Biochemist: The target is a phage protein from Acinetobacter baumannii, possibly just one domain of it.

Target sequence: MNLLPLAKLLQTKQVGITGQTIFVNMIPISAPKGVLLRNDLPGTEIDYELPGYFKTGFVVIVRDTSFDLAEQRMQRVSEVLTLNDTTVGDFHFNYCRPKTRPNAYPMSAGNLIELAAEYSVCGYEIKGE

Starting binder: SREIVKELASLLKNNPVIFLYKVNRYAKGLKNEGIRARIKQVFQQFDDTDDKEEMRRYRQELLELMKEGLASN

Computed backbone of the complex, before any changes:
Amino acid sequence: MNLLPLAKLLQTKQVGITGQTIFVNMIPISAPKGVLLRNDLPGTEIDYELPGYFKTGFVVIVRDTSFDLAEQRMQRVSEVLTLNDTTVGDFHFNYCRPKTRPNAYPMSAGNLIELAAEYSVCGYEIKGE
Amino acid sequence: SREIVKELASLLKNNPVIFLYKVNRYAKGLKNEGIRARIKQVFQQFDDTDDKEEMRRYRQELLELMKEGLASN
Repeated sequence: MNLLPLAKLLQTKQVGITGQTIFVNMIPISAPKGVLLRNDLPGTEIDYELPGYFKTGFVVIVRDTSFDLAEQRMQRVSEVLTLNDTTVGDFHFNYCRPKTRPNAYPMSAGNLIELAAEYSVCGYEIKGE
Repeated sequence: SREIVKELASLLKNNPVIFLYKVNRYAKGLKNEGIRARIKQVFQQFDDTDDKEEMRRYRQELLELMKEGLASN
């Protein structure tokens, strides 16, 4: 699915700045902190009867310098991205919500903490309304 | 209310995504709470299935529920 509306919503709600601390599909190795929104494999199914309808998953990955800061960042993301019957720009979300609790990875080179959570999302594009 | 039904019937045929959006918006204005609750349930069933034939049936059911709801307003 197109994750840009959710990235813009995070910026509007002051979770971060797109391109600096909010990223879609790829986060720079050099970024010291932030939020990554990444599409799930195997991708979003296309329904030719319902163009723009989506029912899929995506992953939120947060990065920070400590576990407590990463948890706080993930909590802020969940507060903003928990949606029910909500229109955001050209998109209507029937729901968007965490599917899993955050899971931590071991520290990597650079001593940064990453947490990941899966999200479920359903909605449609309303462009042309 | 006849204009709304004509609009929804046309959208169901020509732009089913906008049909879903418009039904969701118009259903909130229905006075009959039982019909509003049934419409909400049908939307949930629609979002929970991957069966394309069921999804078509649910869209048709939404139109019929809107006809009933608008007639009883």

Structural biologist: All the structures and outcomes here are computed predictions, and none has been measured.

Biochemist: The first design changes the binder with A9->E and F46->H. What happens?

Structural biologist: A9, in helix 1, has no steady contact, while F46, in helix 3, rests against the target's L50 and Y53. The calculation has no real preference, so the start remains the incumbent. E9 stays clear of the target, and H46 keeps Y53 but loses L50. A smaller ring may be enough here.

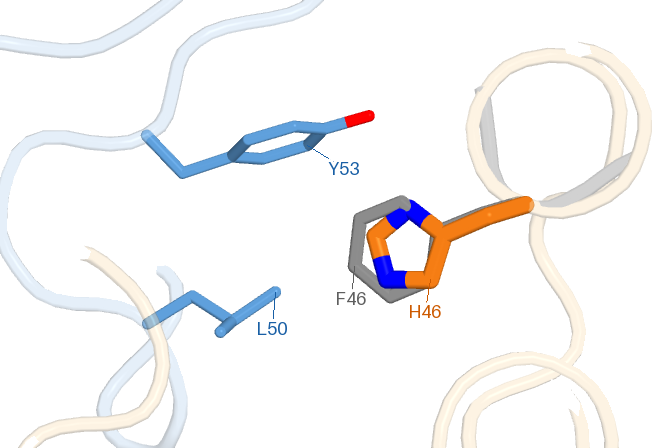
F46->H beside the target's L50 and Y53, with the old side chain gray, the new one orange and target residues blue. The close-ups each come from a single predicted structure, whose polar contacts are dashed; the text counts only contacts that most of the models share.

Biochemist: What about F46->L with R56->S?

Structural biologist: F46 meets the target's L50 and Y53, and R56, in helix 4, forms a salt bridge with its E49. The calculation strongly disfavors the pair and cannot place the binder reliably. Losing either the ring or the charge could be responsible.

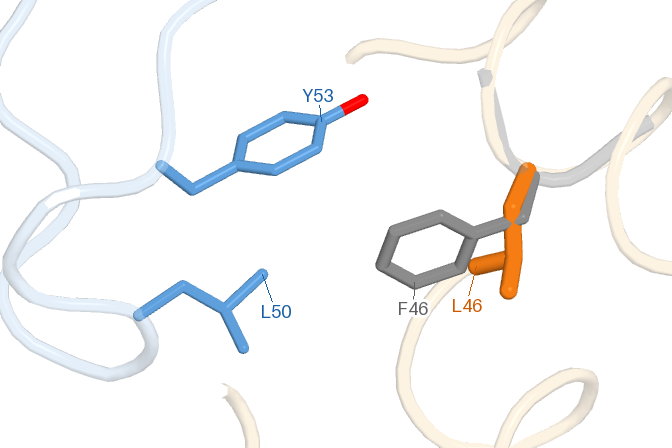
F46->L laid onto the earlier design's pose, with the target's L50 and Y53.

Biochemist: And Y21->W?

Structural biologist: Y21, in helix 2, lies against the target's H92, Y124, I126 and E129. Tryptophan is favored, and this design becomes the incumbent. W21 keeps H92, Y124 and I126 but loses E129, and the binder's L20 leaves the target's Y124. The broader ring may cover the patch better, though the contacts alone don't explain the gain.

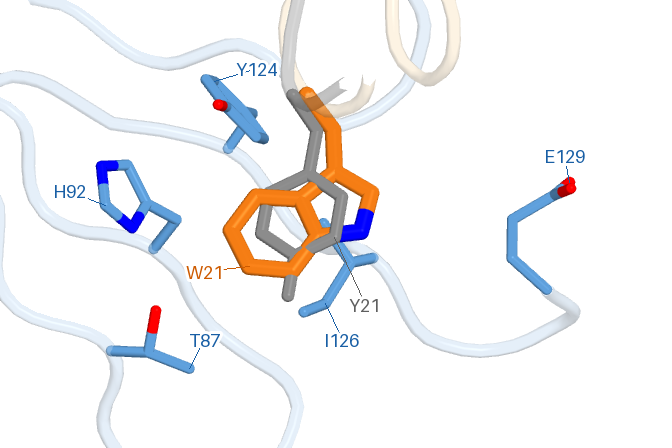
Y21->W among the target's T87, H92, Y124, I126 and E129.

Biochemist: Next come K22->R and Q44->R.

Structural biologist: In the incumbent, neither K22 in helix 2 nor Q44 in helix 3 has a steady target contact. The calculation favors the pair, and both carry forward. R22 forms a salt bridge with the target's E129, while R44 makes no lasting contact. The binder's L20 and W21 also regain the target's Y124 and E129, respectively. The bridge is a plausible cause, but neither mutation is tested alone.

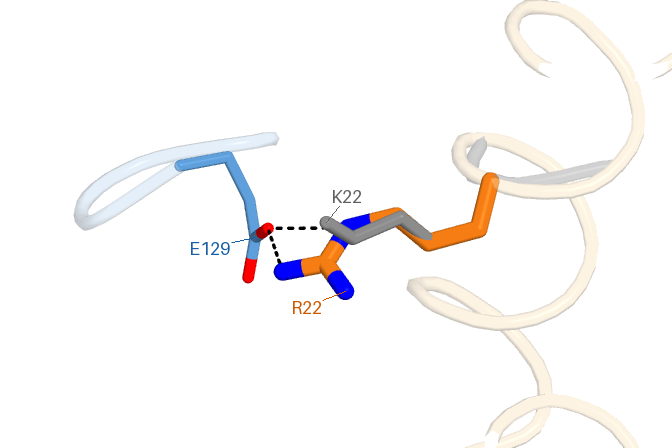
K22->R beside the target's E129.

Biochemist: How do N24->A and R59->Q fare?

Structural biologist: N24, in helix 2, hydrogen-bonds to the target's D85. R59, in helix 4, pairs with the target's E49 and leans on its L50. This design is heavily disfavored. A24 loses its contact, Q59 only grazes L50, and the binder's K28 loses its salt bridge to D85. Removing polar links on two helices probably loosens the interface.

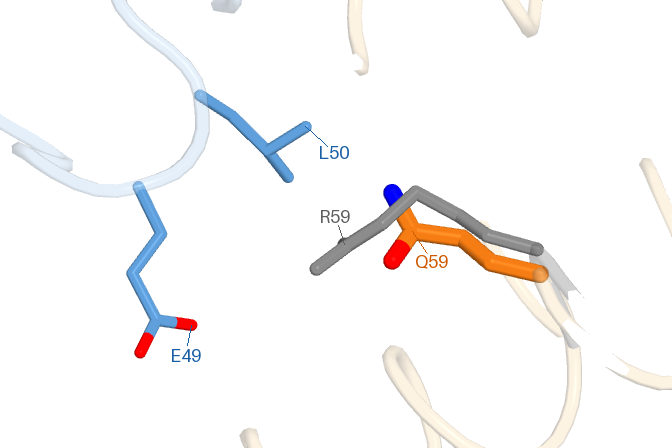
R59->Q near the target's E49 and L50.

Biochemist: Suppose we take W21->Y with D47->N.

Structural biologist: W21 covers the target's H92, Y124, I126 and E129. The binder's D47, in helix 3, hydrogen-bonds to the target's Y53 and N94, makes a backbone hydrogen bond with K55, and touches N94 and C122. The calculation rates this about level, so the incumbent stays. Both replacements keep those contacts. Position 47 may need hydrogen bonding more than charge, although the mutations could offset each other.

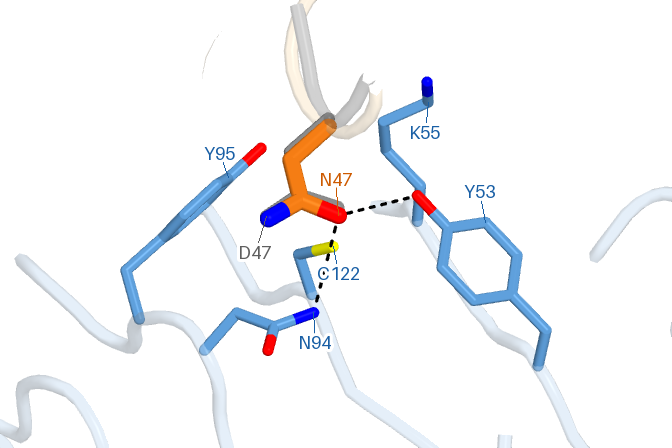
D47->N with the target's Y53, K55, N94, Y95 and C122.

Biochemist: What of F46->Y with D47->S?

Structural biologist: F46 sits against the target's L50 and Y53, and the binder's D47 bonds to the target's Y53, N94 and K55. The calculation disfavors this by a wide margin. Y46 retains only Y53. S47 keeps the backbone bond with K55 and touches the target's Y95, but seems too short to bridge Y53 and N94. Either mutation could be costly.

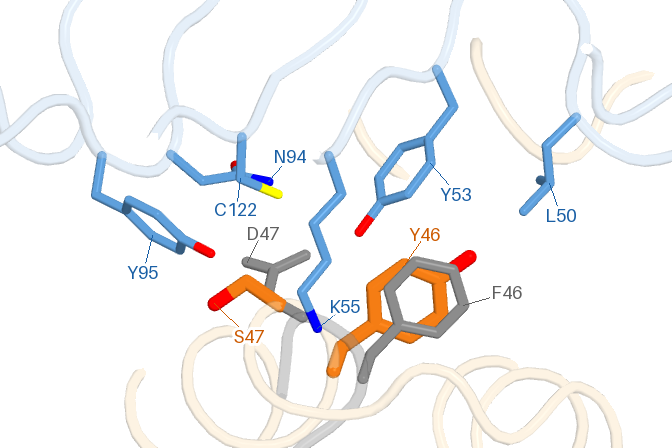
D47->S and F46->Y with the target's L50, Y53, K55, N94, Y95 and C122.

Biochemist: And F46->Y alone?

Structural biologist: Starting from the same phenylalanine against the target's L50 and Y53, this too is strongly disfavored, so the previous loss doesn't require the serine. Y46 loses L50, while the binder's V17 and R59 lose the target's P51 and L50, respectively. Histidine also gave up L50 without penalty, so I suspect tyrosine's extra length disturbs the surrounding fit.

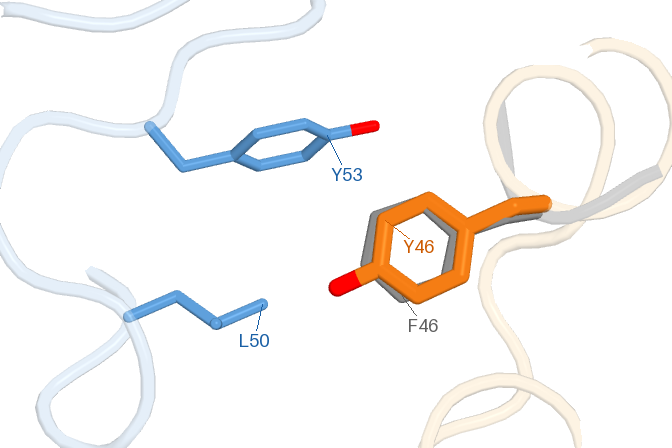
F46->Y beside the target's L50 and Y53.

Biochemist: What do M55->Q and R56->H do?

Structural biologist: In helix 4, M55 touches the target's Y53 and R56 pairs with its E49. The result is disfavored. Q55 merely brushes the target's L50, H56 offers E49 a hydrogen bond instead of a salt bridge, and the binder's R59 loses both E49 and L50. Less nonpolar contact and less positive charge may both contribute.

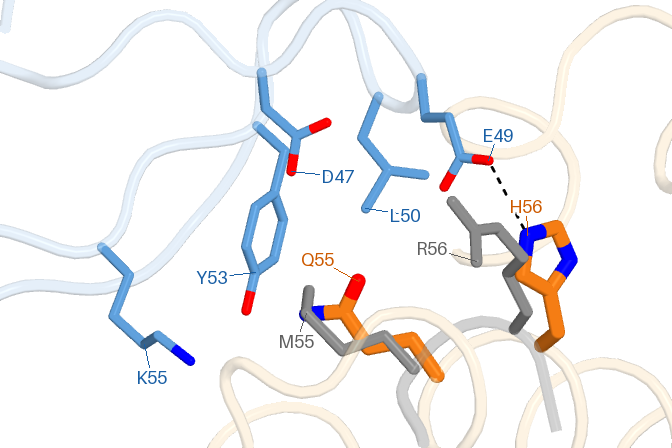
M55->Q and R56->H with the target's D47, E49, L50, Y53 and K55.

Biochemist: Then T49->I with R59->N?

Structural biologist: T49, in the loop after helix 3, makes a backbone hydrogen bond with the target's K55, and R59 engages the target's E49 and L50. The calculation comes out strongly against this design, and no dependable binding arrangement emerges. Asparagine lacks arginine's reach and charge, but isoleucine might also upset the loop.

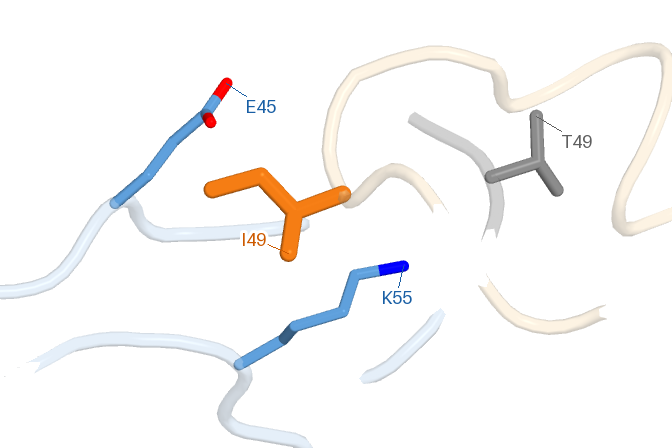
T49->I laid onto the earlier design's pose, with the target's E45 and K55.

Biochemist: How does N24->R do by itself?

Structural biologist: It replaces the asparagine bonded to the target's D85, and it is sharply disfavored. Yet R24 forms a salt bridge with D85 and hydrogen-bonds to the target's N94 and Y124. Those attractive contacts leave the loss unexplained.

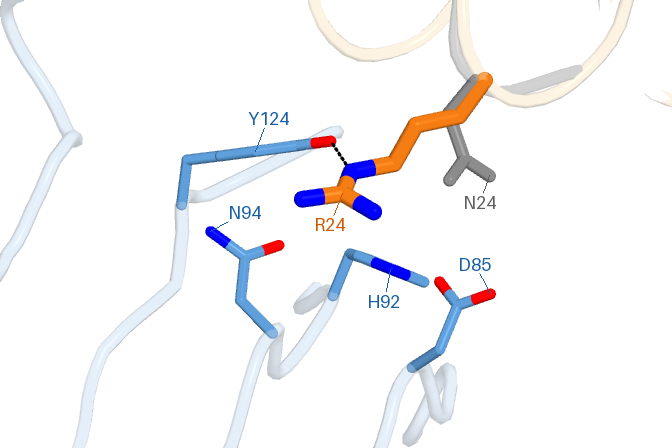
N24->R among the target's D85, H92, N94 and Y124.

Biochemist: And F46->H as a single mutation?

Structural biologist: F46 still contacts the target's L50 and Y53. The swap is neither favored nor disfavored, and the incumbent stands. H46 holds only Y53, and the binder's D47 fits less closely against the target's N94. As before, a compact ring appears sufficient.

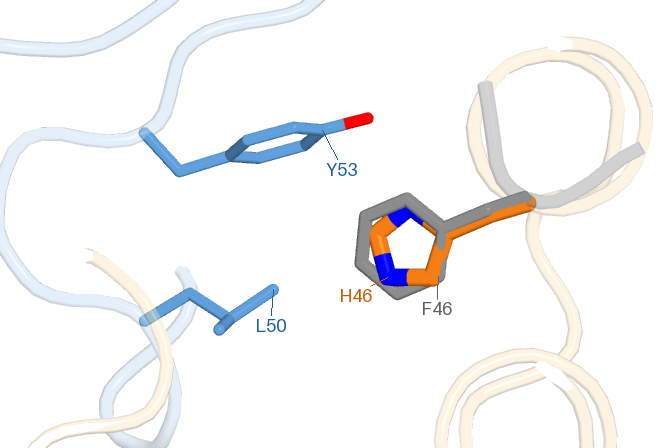
F46->H next to the target's L50 and Y53.

Biochemist: What happens with V17->M and D48->Y?

Structural biologist: V17, in helix 2, nestles against the target's L50, P51 and Y124. D48, in helix 3, just skims the target's K55. The calculation heavily disfavors them. M17 trades P51 for Y53, and Y48 reaches the target's Y95 and R97, hydrogen-bonding to the latter. But the binder's L20 loses Y124, and its W21 loses H92 and I126. The added bulk may displace helix 2.

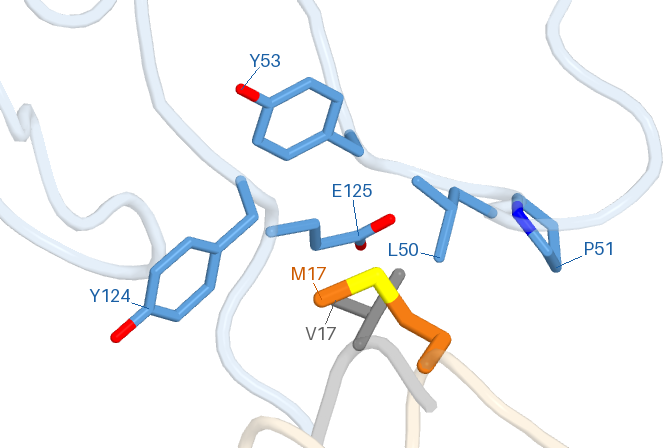
V17->M with the target's L50, P51, Y53, Y124 and E125.

Biochemist: And N24->L with D48->S?

Structural biologist: N24 bonds to the target's D85, while D48 has only slight contact with its K55. This pair is also far less favored than the incumbent. L24 sits loosely by the target's H92, N94 and Y124, and S48 remains marginal. Leucine's side chain cannot hydrogen-bond, which may matter, as may removing an acid near K55.

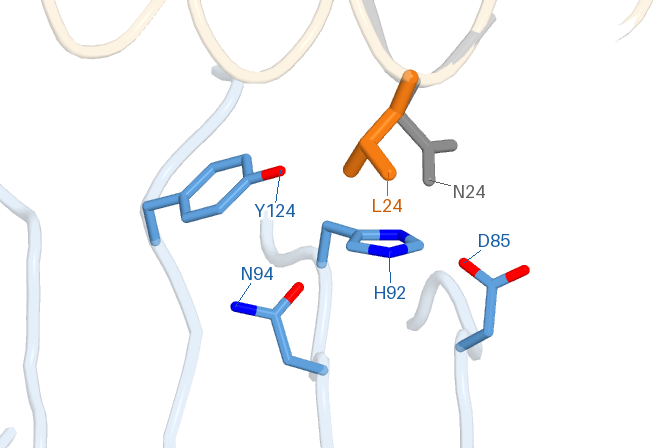
N24->L among the target's D85, H92, N94 and Y124.

Biochemist: What about W21->Y together with N24->R?

Structural biologist: W21 lies on the target's H92, Y124, I126 and E129, and N24 bonds to its D85. The calculation favors the combination, which becomes the incumbent. Y21 keeps the same partners, while R24 lies along the target's N94 and Y124 and hydrogen-bonds to both, without bridging to D85. The binder's V17 exchanges the target's P51 for Y53, and I18 gains I126. Arginine was strongly disfavored beside tryptophan, so the smaller tyrosine, one helical turn away, may give it room to settle.

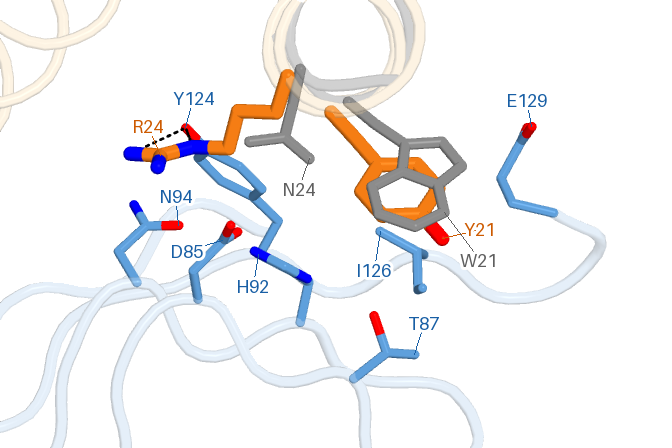
W21->Y and N24->R with the target's D85, T87, H92, N94, Y124, I126 and E129.

Biochemist: How about Y21->F and R56->K?

Structural biologist: Y21 covers the patch around the target's Y124, and R56 pairs with its E49. Though chemically conservative, this is strongly disfavored, and the binder's placement becomes uncertain. Phenylalanine lacks the polar group that tyrosine and tryptophan carry, and lysine has fewer ways to hydrogen-bond than arginine. Either difference might matter.

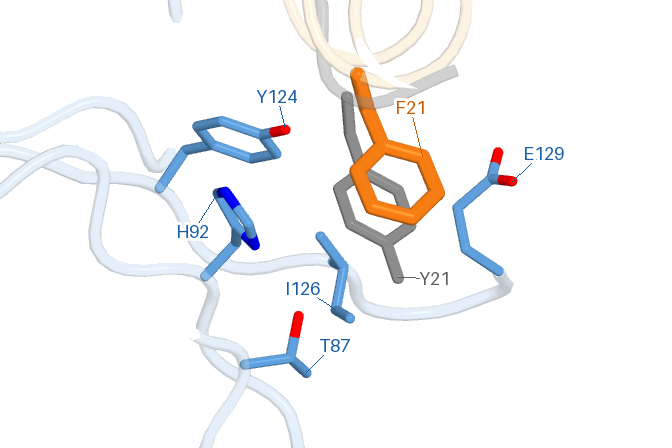
Y21->F with the target's T87, H92, Y124, I126 and E129.

Biochemist: And V17->Y with K28->Y?

Structural biologist: V17 now touches the target's L50, G52, Y53 and Y124, and K28, in helix 2, forms a salt bridge with its D85. The calculation disfavors the design by a large margin. Y17 adds the target's P51 and a hydrogen bond to its E125 backbone, but Y28 has no stable partner. The binder's I18 and L20 lose I126 and Y124, respectively. Crowding at 17 or the missing bridge could outweigh the gains.

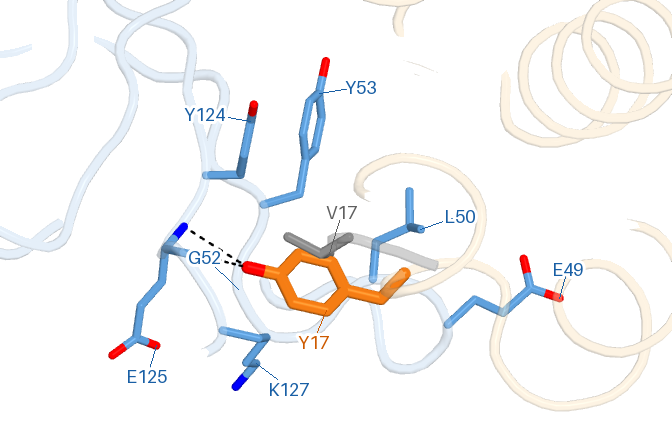
V17->Y with the target's E49, L50, G52, Y53, Y124, E125 and K127.

Biochemist: What do V17->I and T49->W give?

Structural biologist: V17 fits between the target's L50, G52, Y53 and Y124, and T49 makes the backbone bond with its K55. The pair is heavily disfavored, with no trustworthy complex to inspect. Isoleucine might overfill its site, or tryptophan might distort the loop.

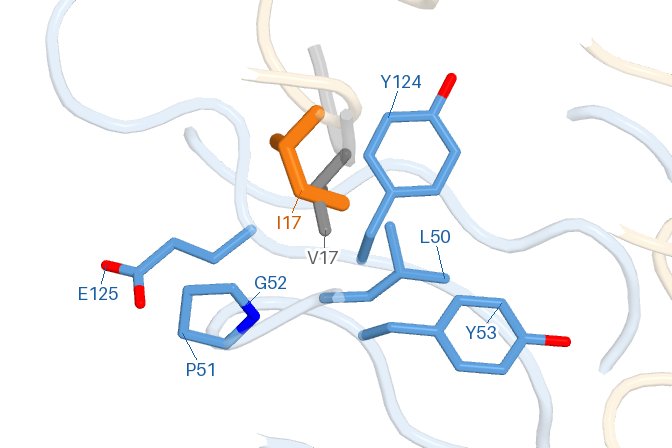
V17->I with the target's L50, P51, G52, Y53, Y124 and E125.

Biochemist: Which design is best overall?

Structural biologist: The one carrying K22->R, N24->R and Q44->R, with tyrosine restored at 21. The calculation favors it greatly over the start and predicts its interface confidently.

Final binder: SREIVKELASLLKNNPVIFLYRVRRYAKGLKNEGIRARIKQVFRQFDDTDDKEEMRRYRQELLELMKEGLASN

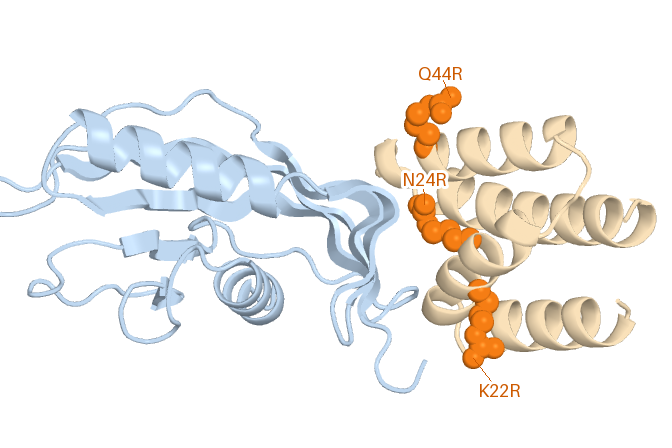
The final complex, with the target pale blue, the binder pale orange and side chains that differ from the start as orange spheres.

Biochemist: So what does this target want from a binder?

Structural biologist: The predictions favor a snug helix 2, with small, nonpolar V17 between the target's L50 and Y124, and Y21 over its H92, Y124 and I126. They favor arginine at 24, bonding to the target's N94 and Y124, with tyrosine at 21 but not tryptophan. Binder position 46 suits phenylalanine or histidine against the target's Y53, and 47 suits aspartate, or perhaps asparagine, bonding to Y53 and N94.

Around that core, the favored design matches charges: the binder's R22 with the target's E129, K28 with D85, R56 and R59 with E49, D50 with K55, and K52 with the target's D47.

The predictions argue against tyrosine at binder position 46. They also discourage enlarging 17 or 49, making 24 nonpolar, or replacing the arginines at 56 and 59, though those warnings rest on paired mutations whose separate effects are unknown.